# An antibody Fv against a DUF1508 domain-containing protein

The starting design is an antibody Fv whose heavy and light chains sit together on the strands and adjoining loops of a DUF1508 domain-containing protein. All structures and outcomes here are unverified predictions from a structural model.

The target, possibly one domain of the full protein: MTPSKTPHPAPLGEDDEWVAWTSPGVYAGTGGVSTAELGIIRGDLTIHTTWAKGRAYVAVQHTGASEWFTMTGSPRPCAQQAQARELHQAAVEAVRAGNGATLPPC

The starting design: VH: EVQLVESGGGLVQPGGSLRLSCAASGFTFSRYNMNWVRQAPGKGLEWVSYINSDGSITYYADSVKGRFTISRDNAKNSLYLQMNSLRAEDTAVYYCARLLPLAPFDMTFDHWGQGTLVTVSS VL: DIQLTQSPSSLSASVGDRVTITCQASQDILGWLNWYQQKPGKAPKLLIYDADVLETGVPSRFSGSGSGTDFTFTISSLQPEDIATYYCQQGYYQQPATFGGGTKVEIK

Backbone model:
Amino acid sequence: MTPSKTPHPAPLGEDDEWVAWTSPGVYAGTGGVSTAELGIIRGDLTIHTTWAKGRAYVAVQHTGASEWFTMTGSPRPCAQQAQARELHQAAVEAVRAGNGATLPPC
Amino acid sequence: EVQLVESGGGLVQPGGSLRLSCAASGFTFSRYNMNWVRQAPGKGLEWVSYINSDGSITYYADSVKGRFTISRDNAKNSLYLQMNSLRAEDTAVYYCARLLPLAPFDMTFDHWGQGTLVTVSS
Amino acid sequence: DIQLTQSPSSLSASVGDRVTITCQASQDILGWLNWYQQKPGKAPKLLIYDADVLETGVPSRFSGSGSGTDFTFTISSLQPEDIATYYCQQGYYQQPATFGGGTKVEIK
Repeated sequence: MTPSKTPHPAPLGEDDEWVAWTSPGVYAGTGGVSTAELGIIRGDLTIHTTWAKGRAYVAVQHTGASEWFTMTGSPRPCAQQAQARELHQAAVEAVRAGNGATLPPC
Repeated sequence: EVQLVESGGGLVQPGGSLRLSCAASGFTFSRYNMNWVRQAPGKGLEWVSYINSDGSITYYADSVKGRFTISRDNAKNSLYLQMNSLRAEDTAVYYCARLLPLAPFDMTFDHWGQGTLVTVSS
Repeated sequence: DIQLTQSPSSLSASVGDRVTITCQASQDILGWLNWYQQKPGKAPKLLIYDADVLETGVPSRFSGSGSGTDFTFTISSLQPEDIATYYCQQGYYQQPATFGGGTKVEIK
């Protein structure tokens, strides 16, 4: 059995009610990331995306902390799981770019 | 069909102990965070306890902390609540509830069992 | 802990009436508010999550709205099967989920 070598979400099972992706160690670019709760946050961030019931939910935390915040623009309608996976990667890239990043559209 | 079936309720004297069980079926139990929620007769709903999918993280309401222990056995698709040092105010219907994992901080209970009655009375 | 105040505690209405229930949070919870229906002798059932999103299979006469601290639940045309107690519930932060005190809805 060969383990996966790509940063993909967990494999789809018979229970497709939800899927999630987590990317730790994402360093926010200059200008940081916009959140609903605190405004701009900065530093070493963990990005978590859940797709459920046609919606994507993107949360961010300072890596290793216990508190999570809502990335501005979340939750987002996202008809397909694959679109939410792409959204997660786009969110990670947006955070790395900084500039008060908000969630890109699906 | 998602099903949650609680058992183990009954009559117990103050200071006694009781263990509740919840049998899960129709979904991949090991992927879901689980909760106990209770309702005293004629009263509203009160959250009791949380356990994450692999059992590594638990939370308790202040009213039960130190007396109740939530646990799970993913091989048996089962959730448990060990209740010790029971008091009259613990009298309630106890519900097993599944958490819809929207955001890490979200507690949305998308499926509930029918509940099991615990009566604490002398 | 976040306190939720539901109003009214009970109401009685006729079939076909528009019914409105309010829920006020003690602090800003953005849009992270849920509504549950509990029929007599039954478990609660999720109707609405994220303030305004209908759960699958829930009739369209049910709706929710609001953000911040003030939320509203509406039944556009009350039906006999809607006799129940309705609860708002917040799960905004990783603290105890809290519920409103409930609103008992009866048919005249």

Numbering is sequential along each chain. Heavy R31, Y32 and P101 gather around target W18, while in CDR-H3 heavy L102 lies against target Y57, heavy P104 against target H48, A59 and W68, and heavy F105 against target W68. Light D50 and E55 form salt bridges with target R55 and K53, and light Y92 and Y93 hydrogen-bond to target E37 and E67. Each variant is compared with the baseline, the best design so far.

## 1. Light position 53

The variant with V to E at light position 53 is predicted to be much the weaker binder. In CDR-L2, the valine rests against target R55. Glutamate might seem a natural partner for arginine, but the pose shifts and it only grazes target K5. Crowding negative charge beside light D50, which already pairs with that arginine, may be the cost.

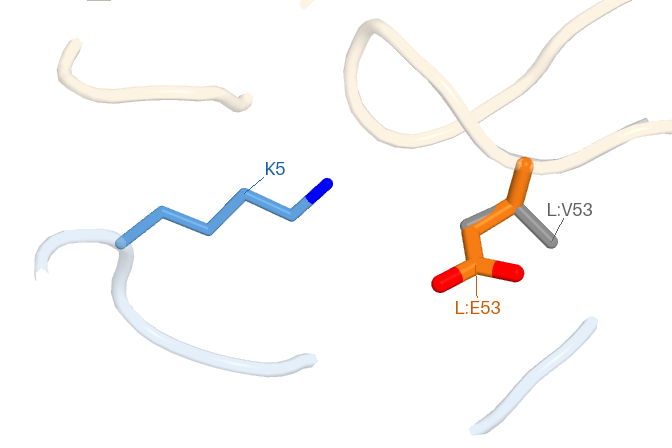
Light V53E near target K5, with the old binder laid onto the new pose; close-ups show the old side chain in gray, the new in orange and target residues in blue. Only one of the repeated predictions is pictured each time, with dashes for its possible hydrogen bonds; a bond that most other predictions lack is treated as absent in the text.

## 2. Heavy position 104

With P to E at heavy position 104, predicted engagement fades sharply. The proline nestles among target H48, A59 and W68, and the variant finds no reliable placement. This largely nonpolar patch probably suits a compact ring better than a charge that needs water.

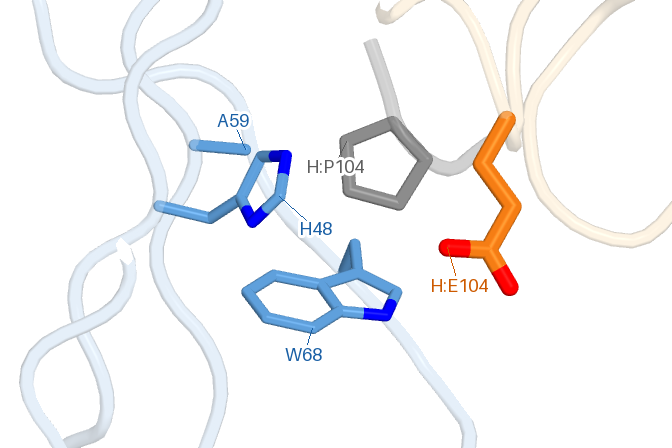
Heavy P104E laid onto the baseline pose, with target H48, A59 and W68.

## 3. Light position 94

Applied to the baseline, Q to V at light position 94 is predicted to disfavor binding strongly. This CDR-L3 glutamine only brushes target S66 and E67, yet valine leaves the pose uncertain. Such faint contacts do not explain the loss.

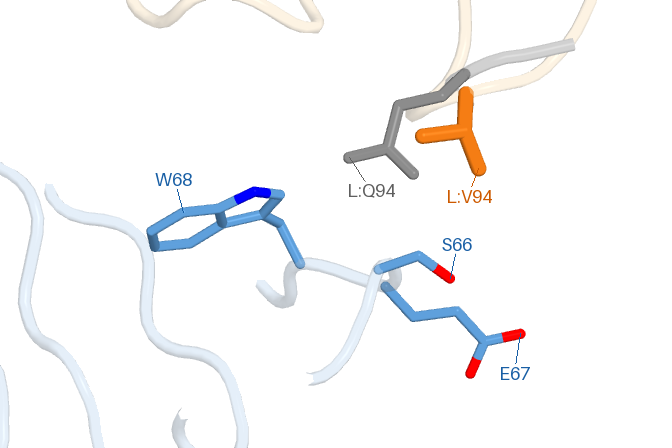
Light Q94V laid onto the baseline pose, with target S66, E67 and W68.

## 4. Heavy position 27 and light position 53

With F to L at heavy position 27 and V to K at light position 53, predicted binding falls steeply. The phenylalanine skims target D15 and the valine meets target R55, but the variant has no dependable pose. Lysine beside arginine could be repulsive, though the heavy edit may also contribute.

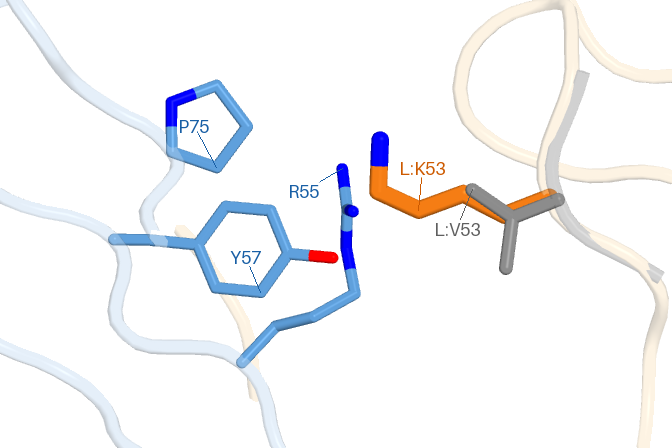
Light V53K laid onto the baseline pose, with target R55, Y57 and P75.

## 5. Heavy position 110 and light position 92

With D to L at heavy position 110 and Y to L at light position 92, the modelled target is engaged far worse than by the baseline. One edit removes a like charge near target E17, and the other removes the tyrosine that hydrogen-bonds to target E37. No clear pose emerges, so any relief from repulsion is hidden.

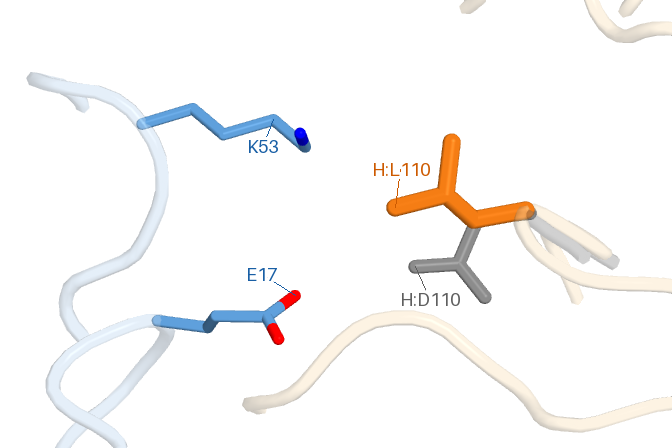
Heavy D110L laid onto the baseline pose, with target E17 and K53.

## 6. Light positions 93 and 94

The variant with Y to D at light position 93 and Q to E at light position 94 is expected to be a far weaker binder. Both original residues lie by target E67, the tyrosine hydrogen-bonding to it. Placing acids beside this glutamate plausibly causes repulsion, but the model cannot place the variant with confidence.

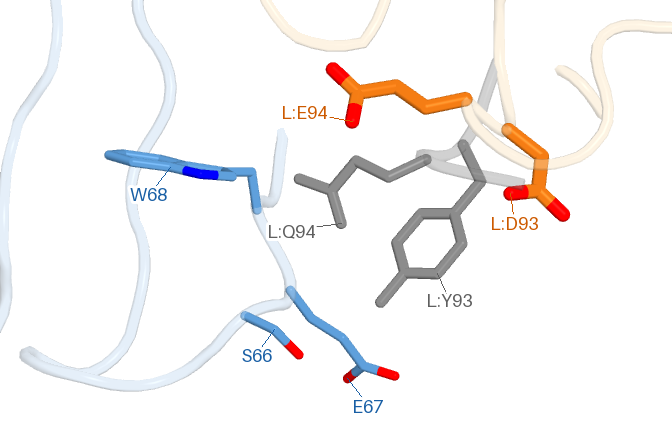
Light Y93D and Q94E laid onto the baseline pose, with target S66, E67 and W68.

## 7. Heavy positions 102 and 104

With L to Y at heavy position 102 and P to F at heavy position 104, engagement likely fades a great deal. The leucine lies on target Y57 and the proline fits against target H48, A59 and W68. The larger rings yield no trustworthy pose, perhaps through crowding or the loss of proline's backbone constraint.

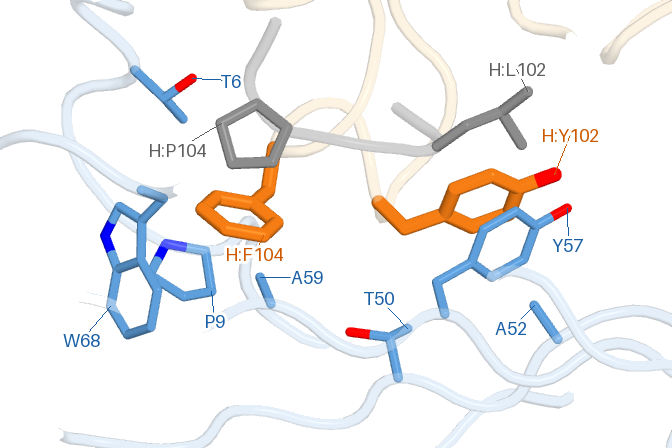
Heavy L102Y and P104F, with target residues including T50, Y57, A59 and W68.

## 8. Heavy position 106

Applied to the baseline, D to T at heavy position 106 is predicted to favor binding. Neither residue touches the target consistently, so direct contacts do not explain the gain. Removing a charge may help CDR-H3 settle, or suit a target with many acidic residues nearby. This variant becomes the baseline.

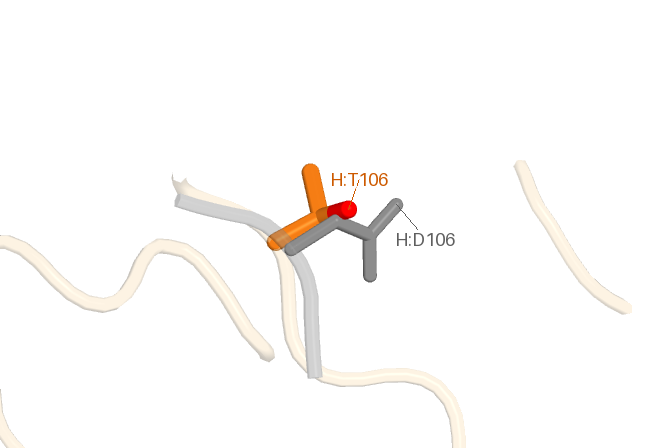
Heavy D106T, with no target residue close enough to be drawn.

## 9. Light position 92

With Y to S at light position 92, computed binding falls sharply. The tyrosine only skims target E37 in this baseline, yet serine leaves the pose unresolved. Together with the earlier leucine variant, this suggests that the aromatic ring matters, perhaps by supporting neighboring loops.

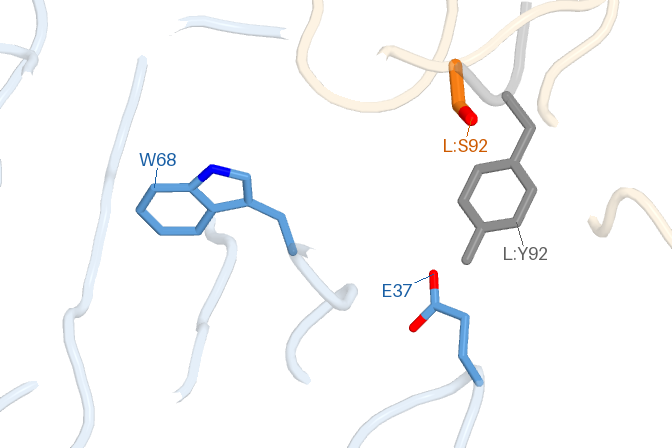
Light Y92S laid onto the baseline pose, with target E37 and W68.

## 10. Heavy positions 31 and 105

With R to Q at heavy position 31 and F to V at heavy position 105, predicted engagement is much worse than the baseline's. Glutamine still touches target W18 but lacks the arginine's hydrogen bond to that residue's backbone and its salt bridge with target D16. Valine still meets target W68. The pose shifts, and heavy L102 loses a backbone hydrogen bond to target T50. The missing polar bonds are a plausible cause, though neither edit is isolated.

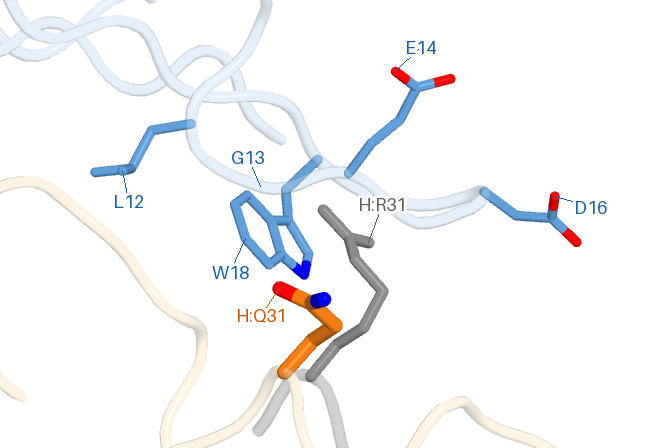
Heavy R31Q, with target residues including E14, D16 and W18.

## 11. Heavy positions 32 and 57

The variant with Y to E at heavy position 32 and I to N at heavy position 57 is modelled as much the weaker binder, with an uncertain pose. The tyrosine lies against target W18, while the isoleucine has no lasting target contact. Trading an aromatic partner for an acid near target E17 is the likelier problem, but the edits come together.

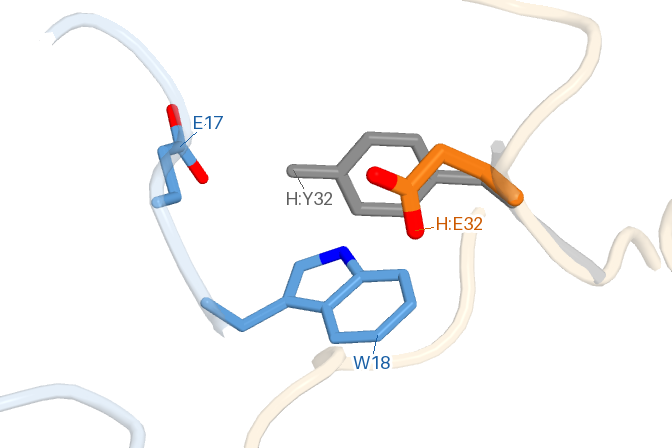
Heavy Y32E laid onto the baseline pose, with target E17 and W18.

## 12. Heavy position 105 and light position 93

With F to G at heavy position 105 and Y to K at light position 93, engagement likely fades. Glycine gives up the phenylalanine's contact with target W68, while lysine hydrogen-bonds to the backbone of W68, a residue the tyrosine only brushes. In the shifted pose, heavy T28 also gains a backbone hydrogen bond to target D15. The new bonds apparently do not offset what the pair of edits costs.

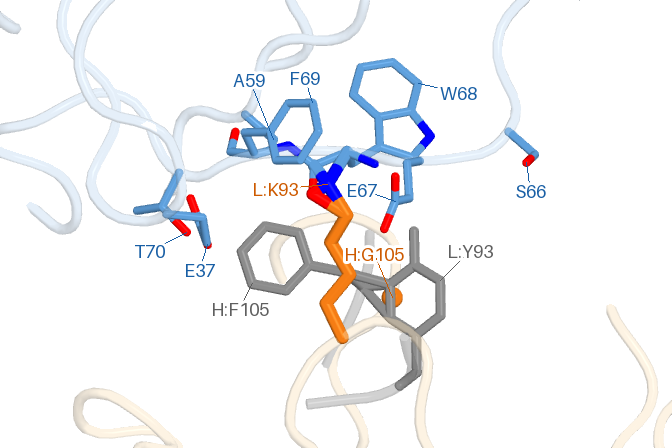
Light Y93K and heavy F105G, with target residues including S66, E67, W68 and T70.

## 13. Heavy position 99

Applied to the baseline, L to V at heavy position 99 is predicted to be about binding-neutral. Neither side chain stays in contact with the target. Heavy Y32 gains a hydrogen bond to target W18 without evident benefit, and the edit is not kept.

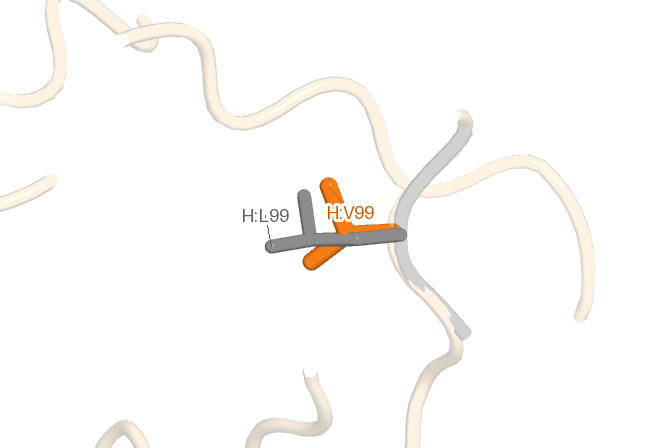
Heavy L99V, with no target residue close enough to be drawn.

## 14. Heavy positions 101 and 103

With P to I at heavy position 101 and A to S at heavy position 103, predicted binding drops steeply. The proline sits against target W18, and the alanine just reaches target Y57. No convincing pose remains. Losing proline may loosen the loop, although the serine could share responsibility.

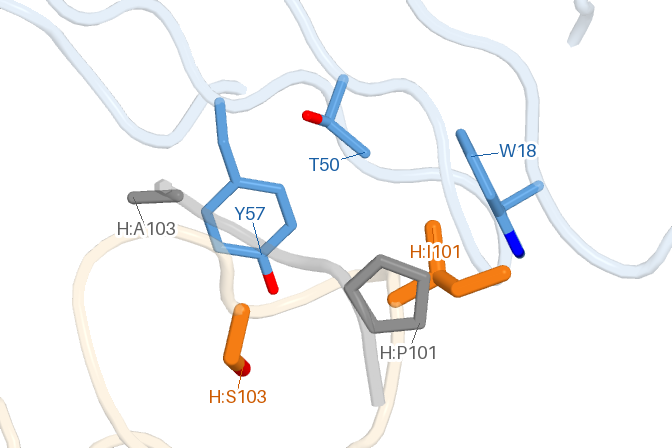
Heavy P101I and A103S laid onto the baseline pose, with target W18, T50 and Y57.

## 15. Heavy position 105

With F to Y at heavy position 105, the target is expected to be engaged far worse than by the baseline. Both rings lie against target W68, but the pose shifts. The added hydroxyl may be hard to accommodate, though the contacts do not show why.

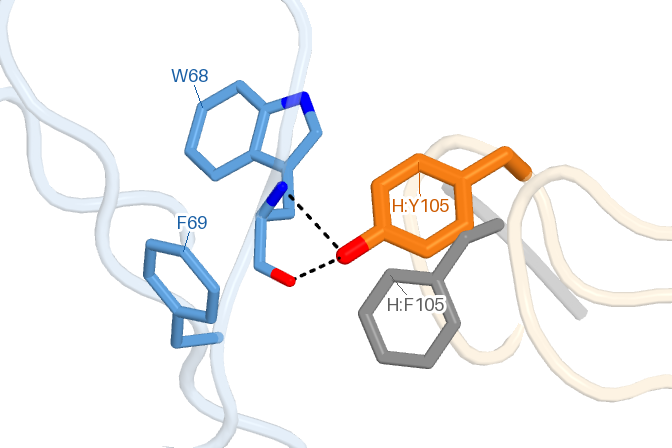
Heavy F105Y with target W68 and F69, the old binder laid onto the new pose.

## 16. Heavy position 103

The variant with A to K at heavy position 103 is predicted to be a much weaker binder. Lysine rests on target Y57, which alanine scarcely reaches, so more contact is no guarantee of improvement. A long, charged side chain probably fits poorly this close to the target's strands.

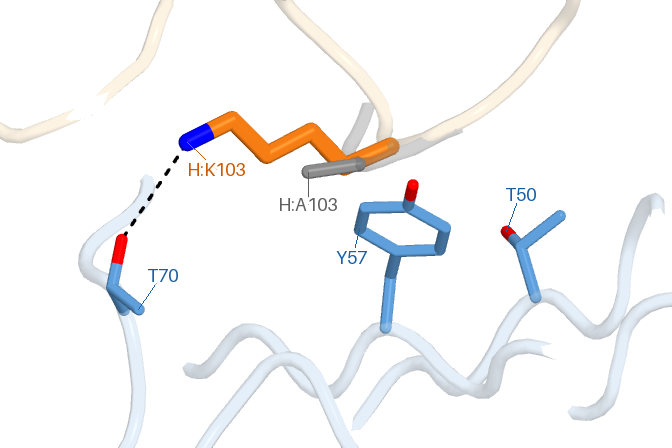
Heavy A103K, with target T50, Y57 and T70.

## 17. Heavy positions 102 and 105

With L to K at heavy position 102 and F to M at heavy position 105, engagement likely remains steady. Lysine keeps the leucine's contact with target Y57 but not its backbone hydrogen bond to target T50, and methionine leaves target W68. As the pose shifts, heavy A103 takes over target H48 from heavy P104, which gains target F69 and T70. Light Y49 and D50 lose their packing against target K53 and Y57, respectively. Gains and losses seem to balance, and the baseline stays.

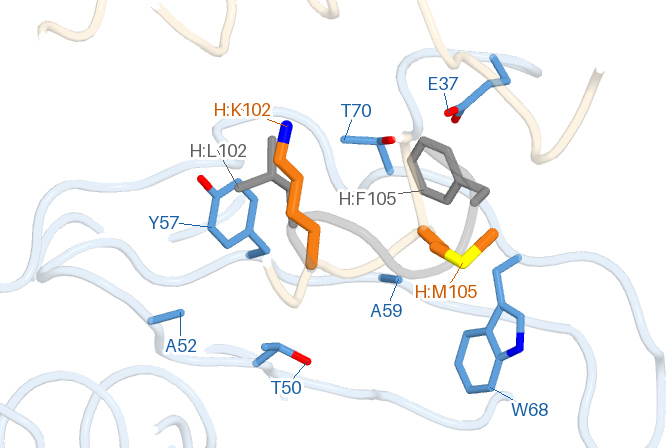
Heavy L102K and F105M, with target residues including T50, Y57 and W68.

## 18. Heavy positions 103 and 105

Applied to the baseline, A to G at heavy position 103 and F to G at heavy position 105 are together predicted to favor binding. Heavy G103 grazes target T50 instead of Y57, and heavy G105 gives up target W68. The pose shifts, with light Y93 now lying against target A59 and hydrogen-bonding to T70, and light Q94 meeting target W68. Heavy L102 loses its bond to target T50, and light V53 leaves target R55.

A slimmer, more flexible CDR-H3 may let CDR-L3 move in. That would fit the poorer result of heavy G105 when light Y93 is also replaced, but neither glycine is tested alone. Both edits are kept.

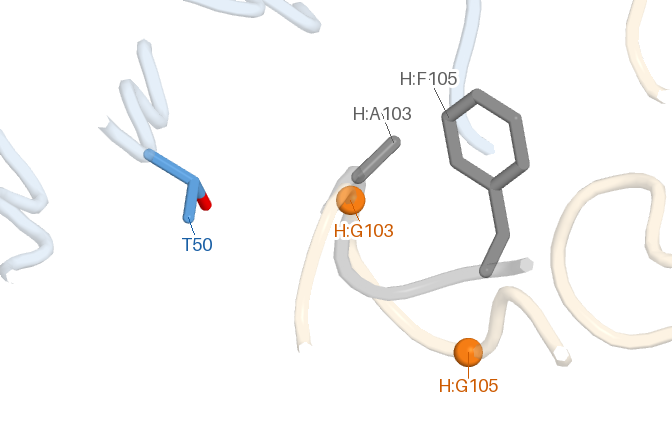
Heavy A103G and F105G near target T50, the old binder laid onto the new pose.

## What the target wants from a binder

The best design has a confidently modelled interface and is predicted to bind better than the start. It carries three heavy edits: A to G at position 103, F to G at position 105 and D to T at position 106.

Its sequence: VH: EVQLVESGGGLVQPGGSLRLSCAASGFTFSRYNMNWVRQAPGKGLEWVSYINSDGSITYYADSVKGRFTISRDNAKNSLYLQMNSLRAEDTAVYYCARLLPLGPGTMTFDHWGQGTLVTVSS VL: DIQLTQSPSSLSASVGDRVTITCQASQDILGWLNWYQQKPGKAPKLLIYDADVLETGVPSRFSGSGSGTDFTFTISSLQPEDIATYYCQQGYYQQPATFGGGTKVEIK

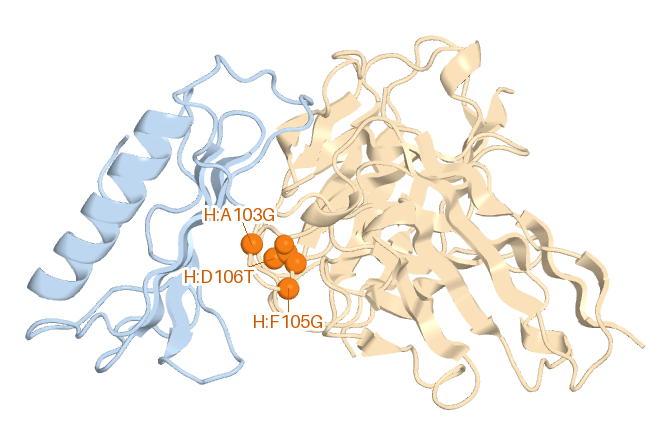
The final complex, with the target pale blue, the binder pale orange and the changed side chains as orange spheres.

The predictions favor surrounding target W18 with heavy R31, which bonds to its backbone, and the rings of heavy Y32 and P101. They favor compact heavy P104 against target H48, A59 and W68, with an aliphatic stretch at heavy position 102 and light W32 covering target Y57. Light Y92 and Y93 supply rings and hydroxyls toward target E37 and T70, and light Q94 adjoins target W68. Acidic light D50 and E55 complement target R55 and K53, although these pairings are never varied.

Within CDR-H3, the predictions favor glycines together at positions 103 and 105 and threonine over aspartate at 106. They disfavor glutamate at light position 53 or heavy position 104, lysine at heavy position 103, tyrosine at heavy position 105, serine at light position 92 and valine at light position 94. Paired edits also caution against adding acids near target E17 or E67.